User: A valine on one strand of the 30S ribosome-binding factor RbfA lies against a designed nanobody. How does that interface look?

The target, RbfA: MISFRMQRINRELLREISILLQSEIKDERARKAVLIEVDCSRDLSHAKVYYTTLRREDRDEVQKGLEKASKLIRAILGKQMHLRQIPELRFEYDVVEEKARKLEAVLDSIKFTEDERKEGSEKNQ

The starting nanobody: QVQLQESGGGLVQPGGSLRLSCAASGTDFSSYQLGWYRQAPGKERELVASISYGGRANYAESVEGRFTISRDNVKNTLYLQMNSLKPEDTAMYYCRDFINQSWGQGTQVTVSS

Co-folded model of the target and the binder:
Amino acid sequence: MISFRMQRINRELLREISILLQSEIKDERARKAVLIEVDCSRDLSHAKVYYTTLRREDRDEVQKGLEKASKLIRAILGKQMHLRQIPELRFEYDVVEEKARKLEAVLDSIKFTEDERKEGSEKNQ
Amino acid sequence: QVQLQESGGGLVQPGGSLRLSCAASGTDFSSYQLGWYRQAPGKERELVASISYGGRANYAESVEGRFTISRDNVKNTLYLQMNSLKPEDTAMYYCRDFINQSWGQGTQVTVSS
């Protein structure tokens, strides 16, 4: 179960890293990344940063650029964020997760409506 | 929560142009990773363009050189200028705020003679 606090940390990390990639990071490869989601551990030791690219051939170079920039990004976050520690950033390409998220978002809108009805009326089966 | 509303879709002939708009409202638009997706009938939704807070744009191969993404941070509006439209560009177009993970309702673009 992810807490409301962890959801805020994930969103804040996503926002700040996205901004840093465009304002502070000079590696053009890293700047091609489109960040999708951050999943930070509860103890703040590490965070998975999911990203995609507009062009498939850019995947490997973007990964290298992000890894090269990781220490600098972490250092800047440490000066800007009010966290007990800044997690180690692990960048992962999100082709499969993006497709699953699109389908899940559509299903969640339908499921949310059905769940409201089921919770209020269905008790059998 | 950011609320997104697309507009500007329509029917156009091959080679024509359209300009899509996406208005954002509701909350702080400080998230600046925005994008346009499209979904053709029977296909998965695909990212076709993205733009950062600083205006850096990226494009899918299929639209590079024909589409231009831009943003107006004062009006909280995202744009997609689509030129040299082809029948394969026919799709429902959605804007997305990646930071708030929000979608619009979509606007239909149909390219047909």
């Amino acid at each position: 179960m992810i807490s409301f606090r962890m959801q805020r940390i994930n969103r804040e990390l996503l926002r700040e890293i996205s901004i840093l990639l465009q304002s502070e990071i000079k590696d053009e490869r890293a700047r091609k990344a489109v960040l999708i989601e951050v999943d930070c551990s509860r103890d703040l030791s590490h965070a998975k940063v999911y990203y995609t690219t507009l062009r498939r051939e850019d995947r490997d170079e973007v990964q290298k650029g992000l890894e090269k920039a990781s220490k600098l990004i972490r250092a800047i976050l440490g000066k800007q964020m009010h966290l007990r520690q800044i997690p180690e950033l692990r960048f992962e390409y999100d082709v499969v997760e993006e497709k699953a998220r699109k389908l899940e978002a559509v299903l969640d809108s339908i499921k949310f409506t059905e769940d409201e009805r089921k919770e209020g009326s269905e008790k059998n089966q | 929560q950011v609320q997104l509303q697309e507009s500007g879709g329509g029917l156009v002939q091959p080679g024509g142009s359209l300009r899509l708009s996406c208005a954002a409202s509701g909350t702080d638009f400080s998230s600046y990773q925005l994008g346009w997706y499209r979904q053709a009938p029977g296909k998965e939704r695909e990212l076709v363009a993205s733009i950062s807070y600083g205006g850096r744009a990226n494009y899918a191969e299929s639209v590079e050189g024909r589409f231009t993404i831009s943003r107006d941070n004062v009006k909280n509006t995202l744009y997609l200028q689509m030129n040299s439209l082809k029948p394969e560009d026919t799709a429902m177009y959605y804007c997305r705020d990646f930071i708030n993970q929000s979608w619009g309702q979509g606007t239909q673009v149909t390219v047909s003679s």

Model: That valine is V34, numbering each chain sequentially rather than by an antibody scheme. The binder's F98 covers it and neighbouring I36, while I99 rests against the target's R11, L14 and R15. Binder R56 and E64 form salt bridges with target E28 and R55, respectively. All structures and outcomes here are model predictions, untested by experiment.

User: What does the binder replacement G54D do in CDR2?

Model: It is predicted to bind far better and becomes the running best. Glycine has no steady contact, whereas aspartate grazes the target's Q22 and R31, and binder Y53 gains contacts with target I19, Q22 and S23. Attraction to R31 or a steadier loop may contribute.

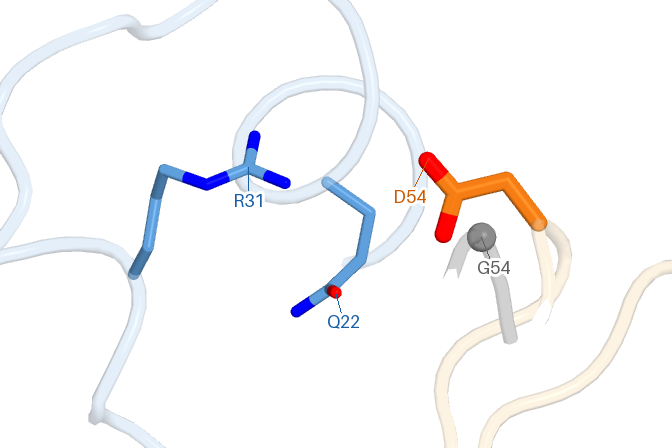
G54D beside target Q22 and R31, with the old side chain gray, the new one orange and target residues blue. The close-ups each come from a single predicted structure, whose polar contacts are dashed; the text follows the consensus of the predictions, so the two can differ.

User: And F98K, in CDR3?

Model: Predicted binding is far worse. Phenylalanine covers the target's V34 and I36, but the lysine mutant cannot be placed reliably. A charge probably suits that hydrophobic patch poorly.

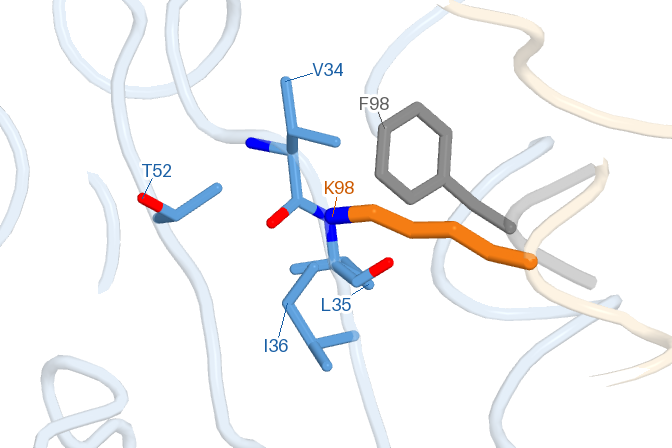
F98K laid onto the earlier pose, with target V34, L35, I36 and T52.

User: What about N58Q, in CDR2?

Model: This mutant is expected to bind far better and is carried forward. Asparagine touches only the target's L54. Glutamine keeps that contact, lies against target K32 and hydrogen-bonds to its backbone, apparently because one more methylene brings the amide within reach.

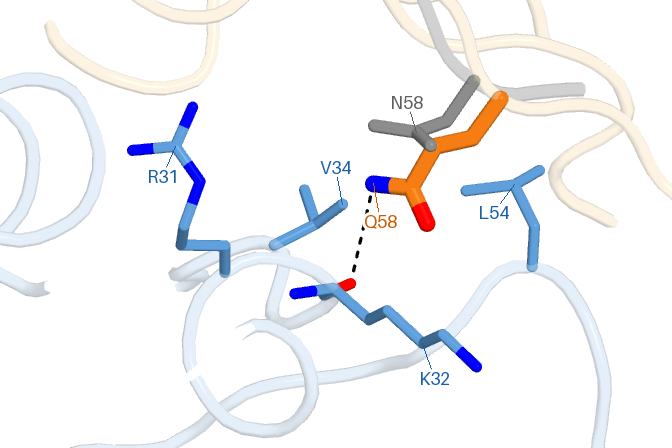
N58Q with target R31, K32, V34 and L54.

User: How does Q33E fare in CDR1?

Model: It is predicted to bind worse than the running best. Both side chains rest on the target's V34, so the contacts do not explain it. Placing a charge against valine may be costly.

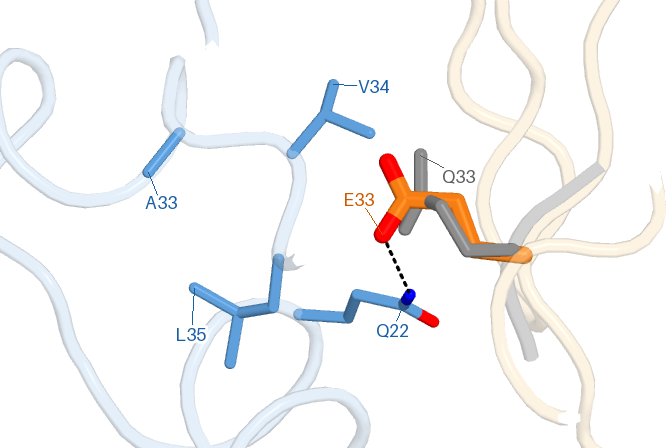
Q33E, with the old binder laid onto the new pose, near target Q22, A33, V34 and L35.

User: What happens with S50D, in CDR2?

Model: Modelled binding gets worse. Serine only brushes the target's V34 and L54, while aspartate presses on both, and binder L47 also reaches V34. The added contact may not repay crowding a carboxylate against hydrophobic groups.

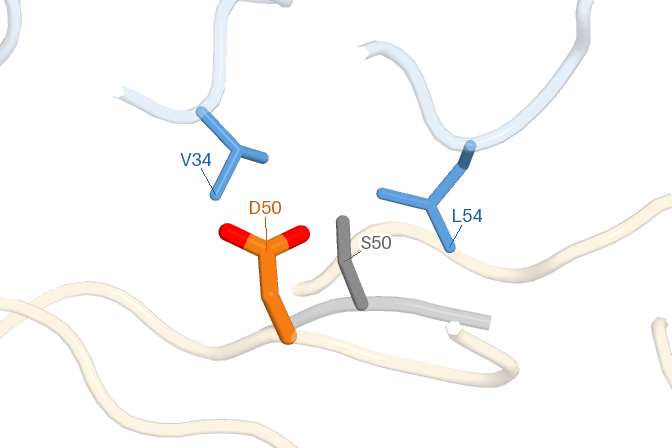
S50D with target V34 and L54.

User: And S50I at the same position?

Model: The prediction is far worse binding. Isoleucine also sits more closely than serine against the target's V34 and L54, but binder Q58 loses its hydrogen bond to the target's K32 backbone. Both larger residues do worse, suggesting that room is limited.

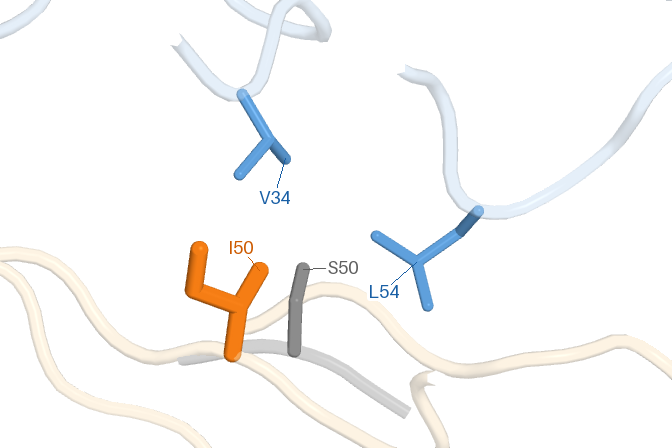
S50I with target V34 and L54.

User: What does F98S do in CDR3?

Model: It is predicted to bind far worse. Serine keeps none of the ring's contacts with target V34 and I36, and binder Q101 loses its hydrogen bond to the I36 backbone. The ring may both cover the patch and position the loop.

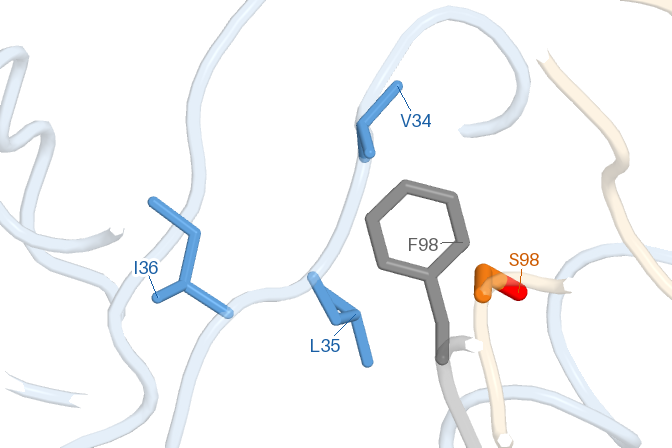
F98S with target V34, L35 and I36.

User: How about Y53R, in CDR2?

Model: Expected binding is about the same, so the running best stays. Tyrosine by now only skims the target's Q22, and arginine has no lasting contact, so little seems at stake. Binder Y59 gains a backbone hydrogen bond to target R55, without evident benefit.

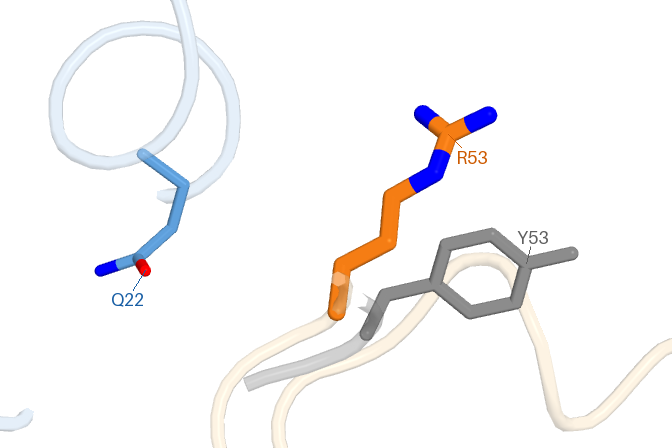
Y53R with target Q22.

User: And Q58K, in CDR2?

Model: That mutant is predicted to bind far worse. Glutamine touches the target's K32 and L54 and bonds to the K32 backbone, whereas lysine leaves the binding arrangement uncertain. It removes the amide and may be repelled by target R31 and K32.

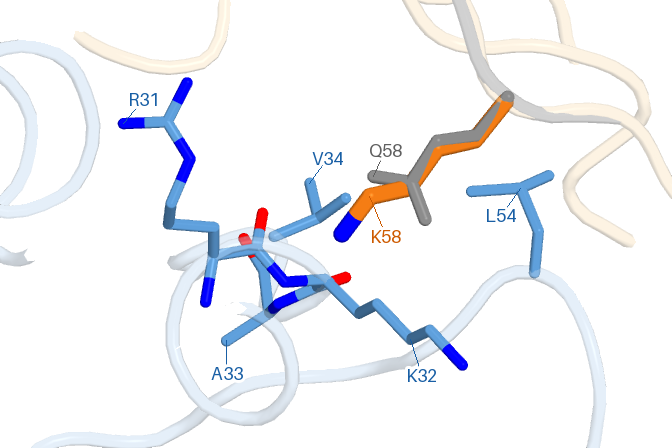
Q58K laid onto the earlier pose, with target R31, K32, A33, V34 and L54.

User: What comes of Y32K, in the binder's CDR1?

Model: Binding is computed to be worse. Tyrosine lightly touches the target's R15, and lysine makes no steady contact, although binder L47 gains one with target V34. A positive charge near R15 could be the penalty.

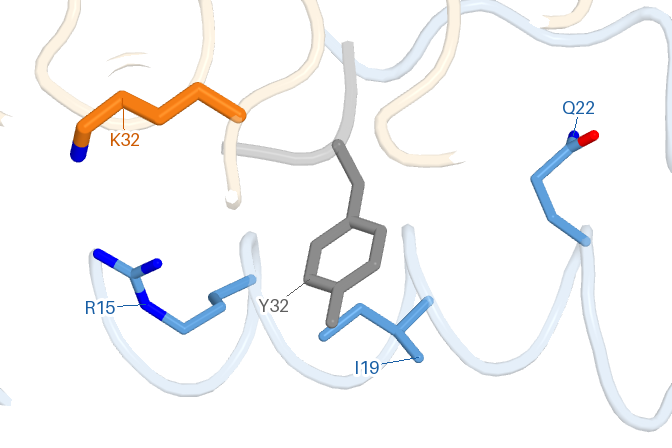
Y32K with target R15, I19 and Q22.

User: What about I99R, in CDR3?

Model: Far worse binding is predicted. Isoleucine lies against the target's L14 and R15, but no dependable placement emerges with arginine. A long, positive side chain plausibly fits badly beside a leucine and another arginine.

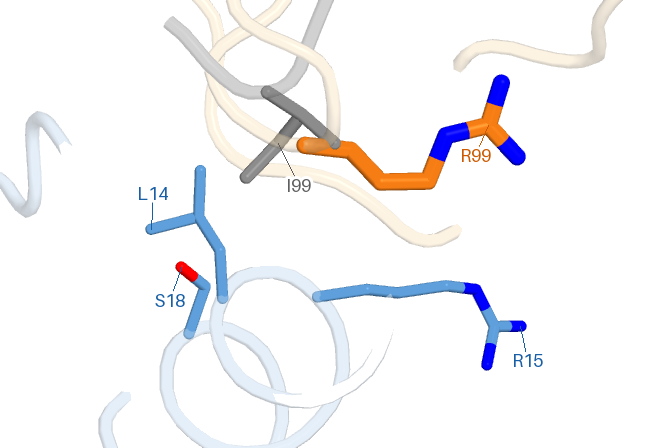
I99R with target L14, R15 and S18.

User: How does F29E do in CDR1?

Model: It is predicted to bind better and becomes the running best. Phenylalanine has no stable target contact, while glutamate just reaches the target's R15, and binder Y53 gains a backbone hydrogen bond to target Q22. Charge attraction may help, though no salt bridge appears.

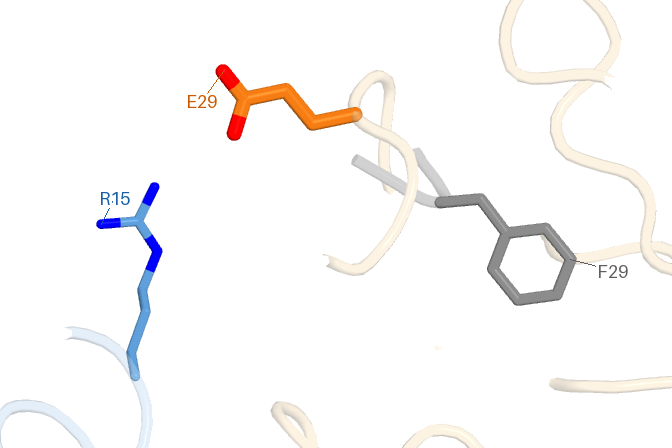
F29E, with the old binder laid onto the new pose, near target R15.

User: And R56S, in CDR2?

Model: Predicted binding is essentially unchanged, and arginine stays. It forms a salt bridge with the target's E28 but also lies against the like-charged R31. Serine gives up both, so the lost attraction and repulsion may cancel.

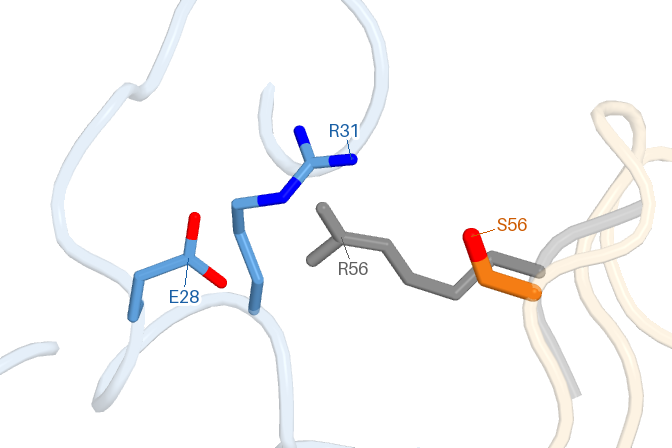
R56S with target E28 and R31.

User: What does Y32H do in CDR1?

Model: The mutant is expected to bind about as well, and the running best stands. Tyrosine now rests on the target's I19 and makes a backbone hydrogen bond with Q22. Histidine preserves both, so either ring seems adequate.

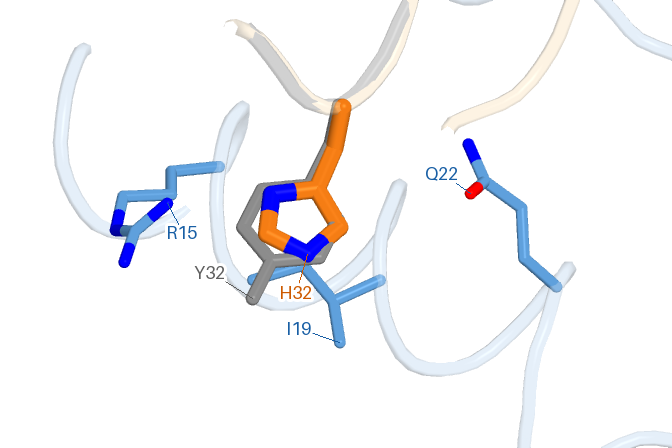
Y32H with target R15, I19 and Q22.

User: How about F98Y, in CDR3?

Model: It is predicted to bind worse. Tyrosine still covers the target's V34 and I36, and binder I99 gains contact with target L14. However, binder Q101 loses both its L14 contact and its bond to the I36 backbone, perhaps because the added hydroxyl shifts the loop.

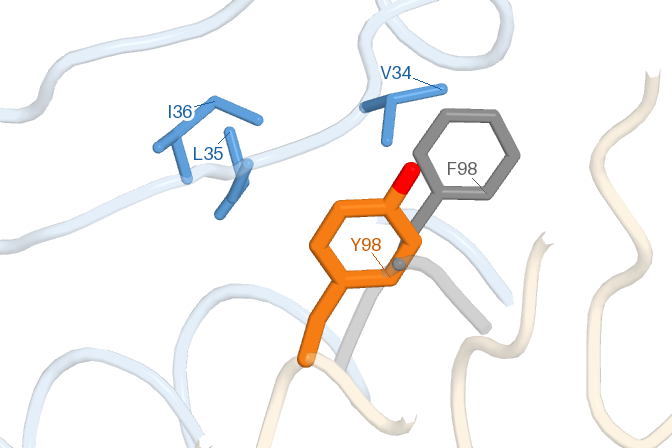
F98Y with target V34, L35 and I36.

User: And I99V, in CDR3?

Model: Modelled binding stays about level, so isoleucine remains. Both residues lie against the target's R15, suggesting that the extra carbon adds little.

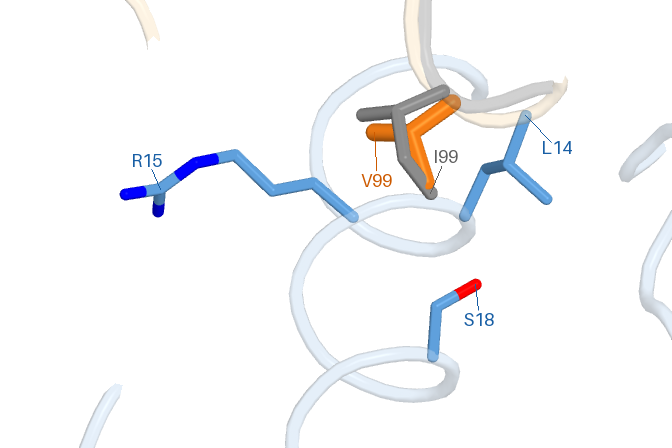
I99V with target L14, R15 and S18.

User: Which design is best overall?

Model: The one carrying G54D, N58Q and F29E, which has a confidently modelled interface and is predicted to bind far better than the start.

Its sequence: QVQLQESGGGLVQPGGSLRLSCAASGTDESSYQLGWYRQAPGKERELVASISYDGRAQYAESVEGRFTISRDNVKNTLYLQMNSLKPEDTAMYYCRDFINQSWGQGTQVTVSS

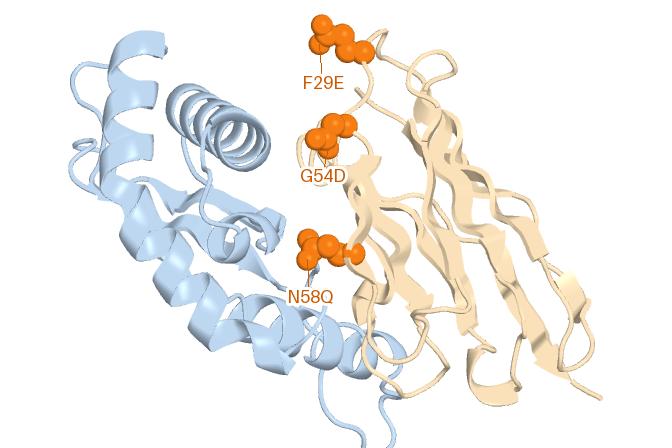
The final complex, with the target pale blue, the binder pale orange and side chains changed from the start as orange spheres.

User: So what does this target want from a binder?

Model: The predictions favor phenylalanine at binder position 98 over the target's V34 and I36, with binder Q101 bonded to the I36 backbone. They favor glutamine at 58, reaching the target's K32 backbone, and isoleucine or valine at 99, against target R15. Acidic residues suit binder positions 54 and 29, near target R31 and R15 respectively. Position 32 accepts tyrosine or histidine, while the side chains at 53 and 56 appear less important.

The predictions argue against positive charge at binder positions 32, 58, 98 and 99, and against shrinking or hydroxylating F98. Beside the target's V34, they favor keeping binder position 33 neutral and position 50 small.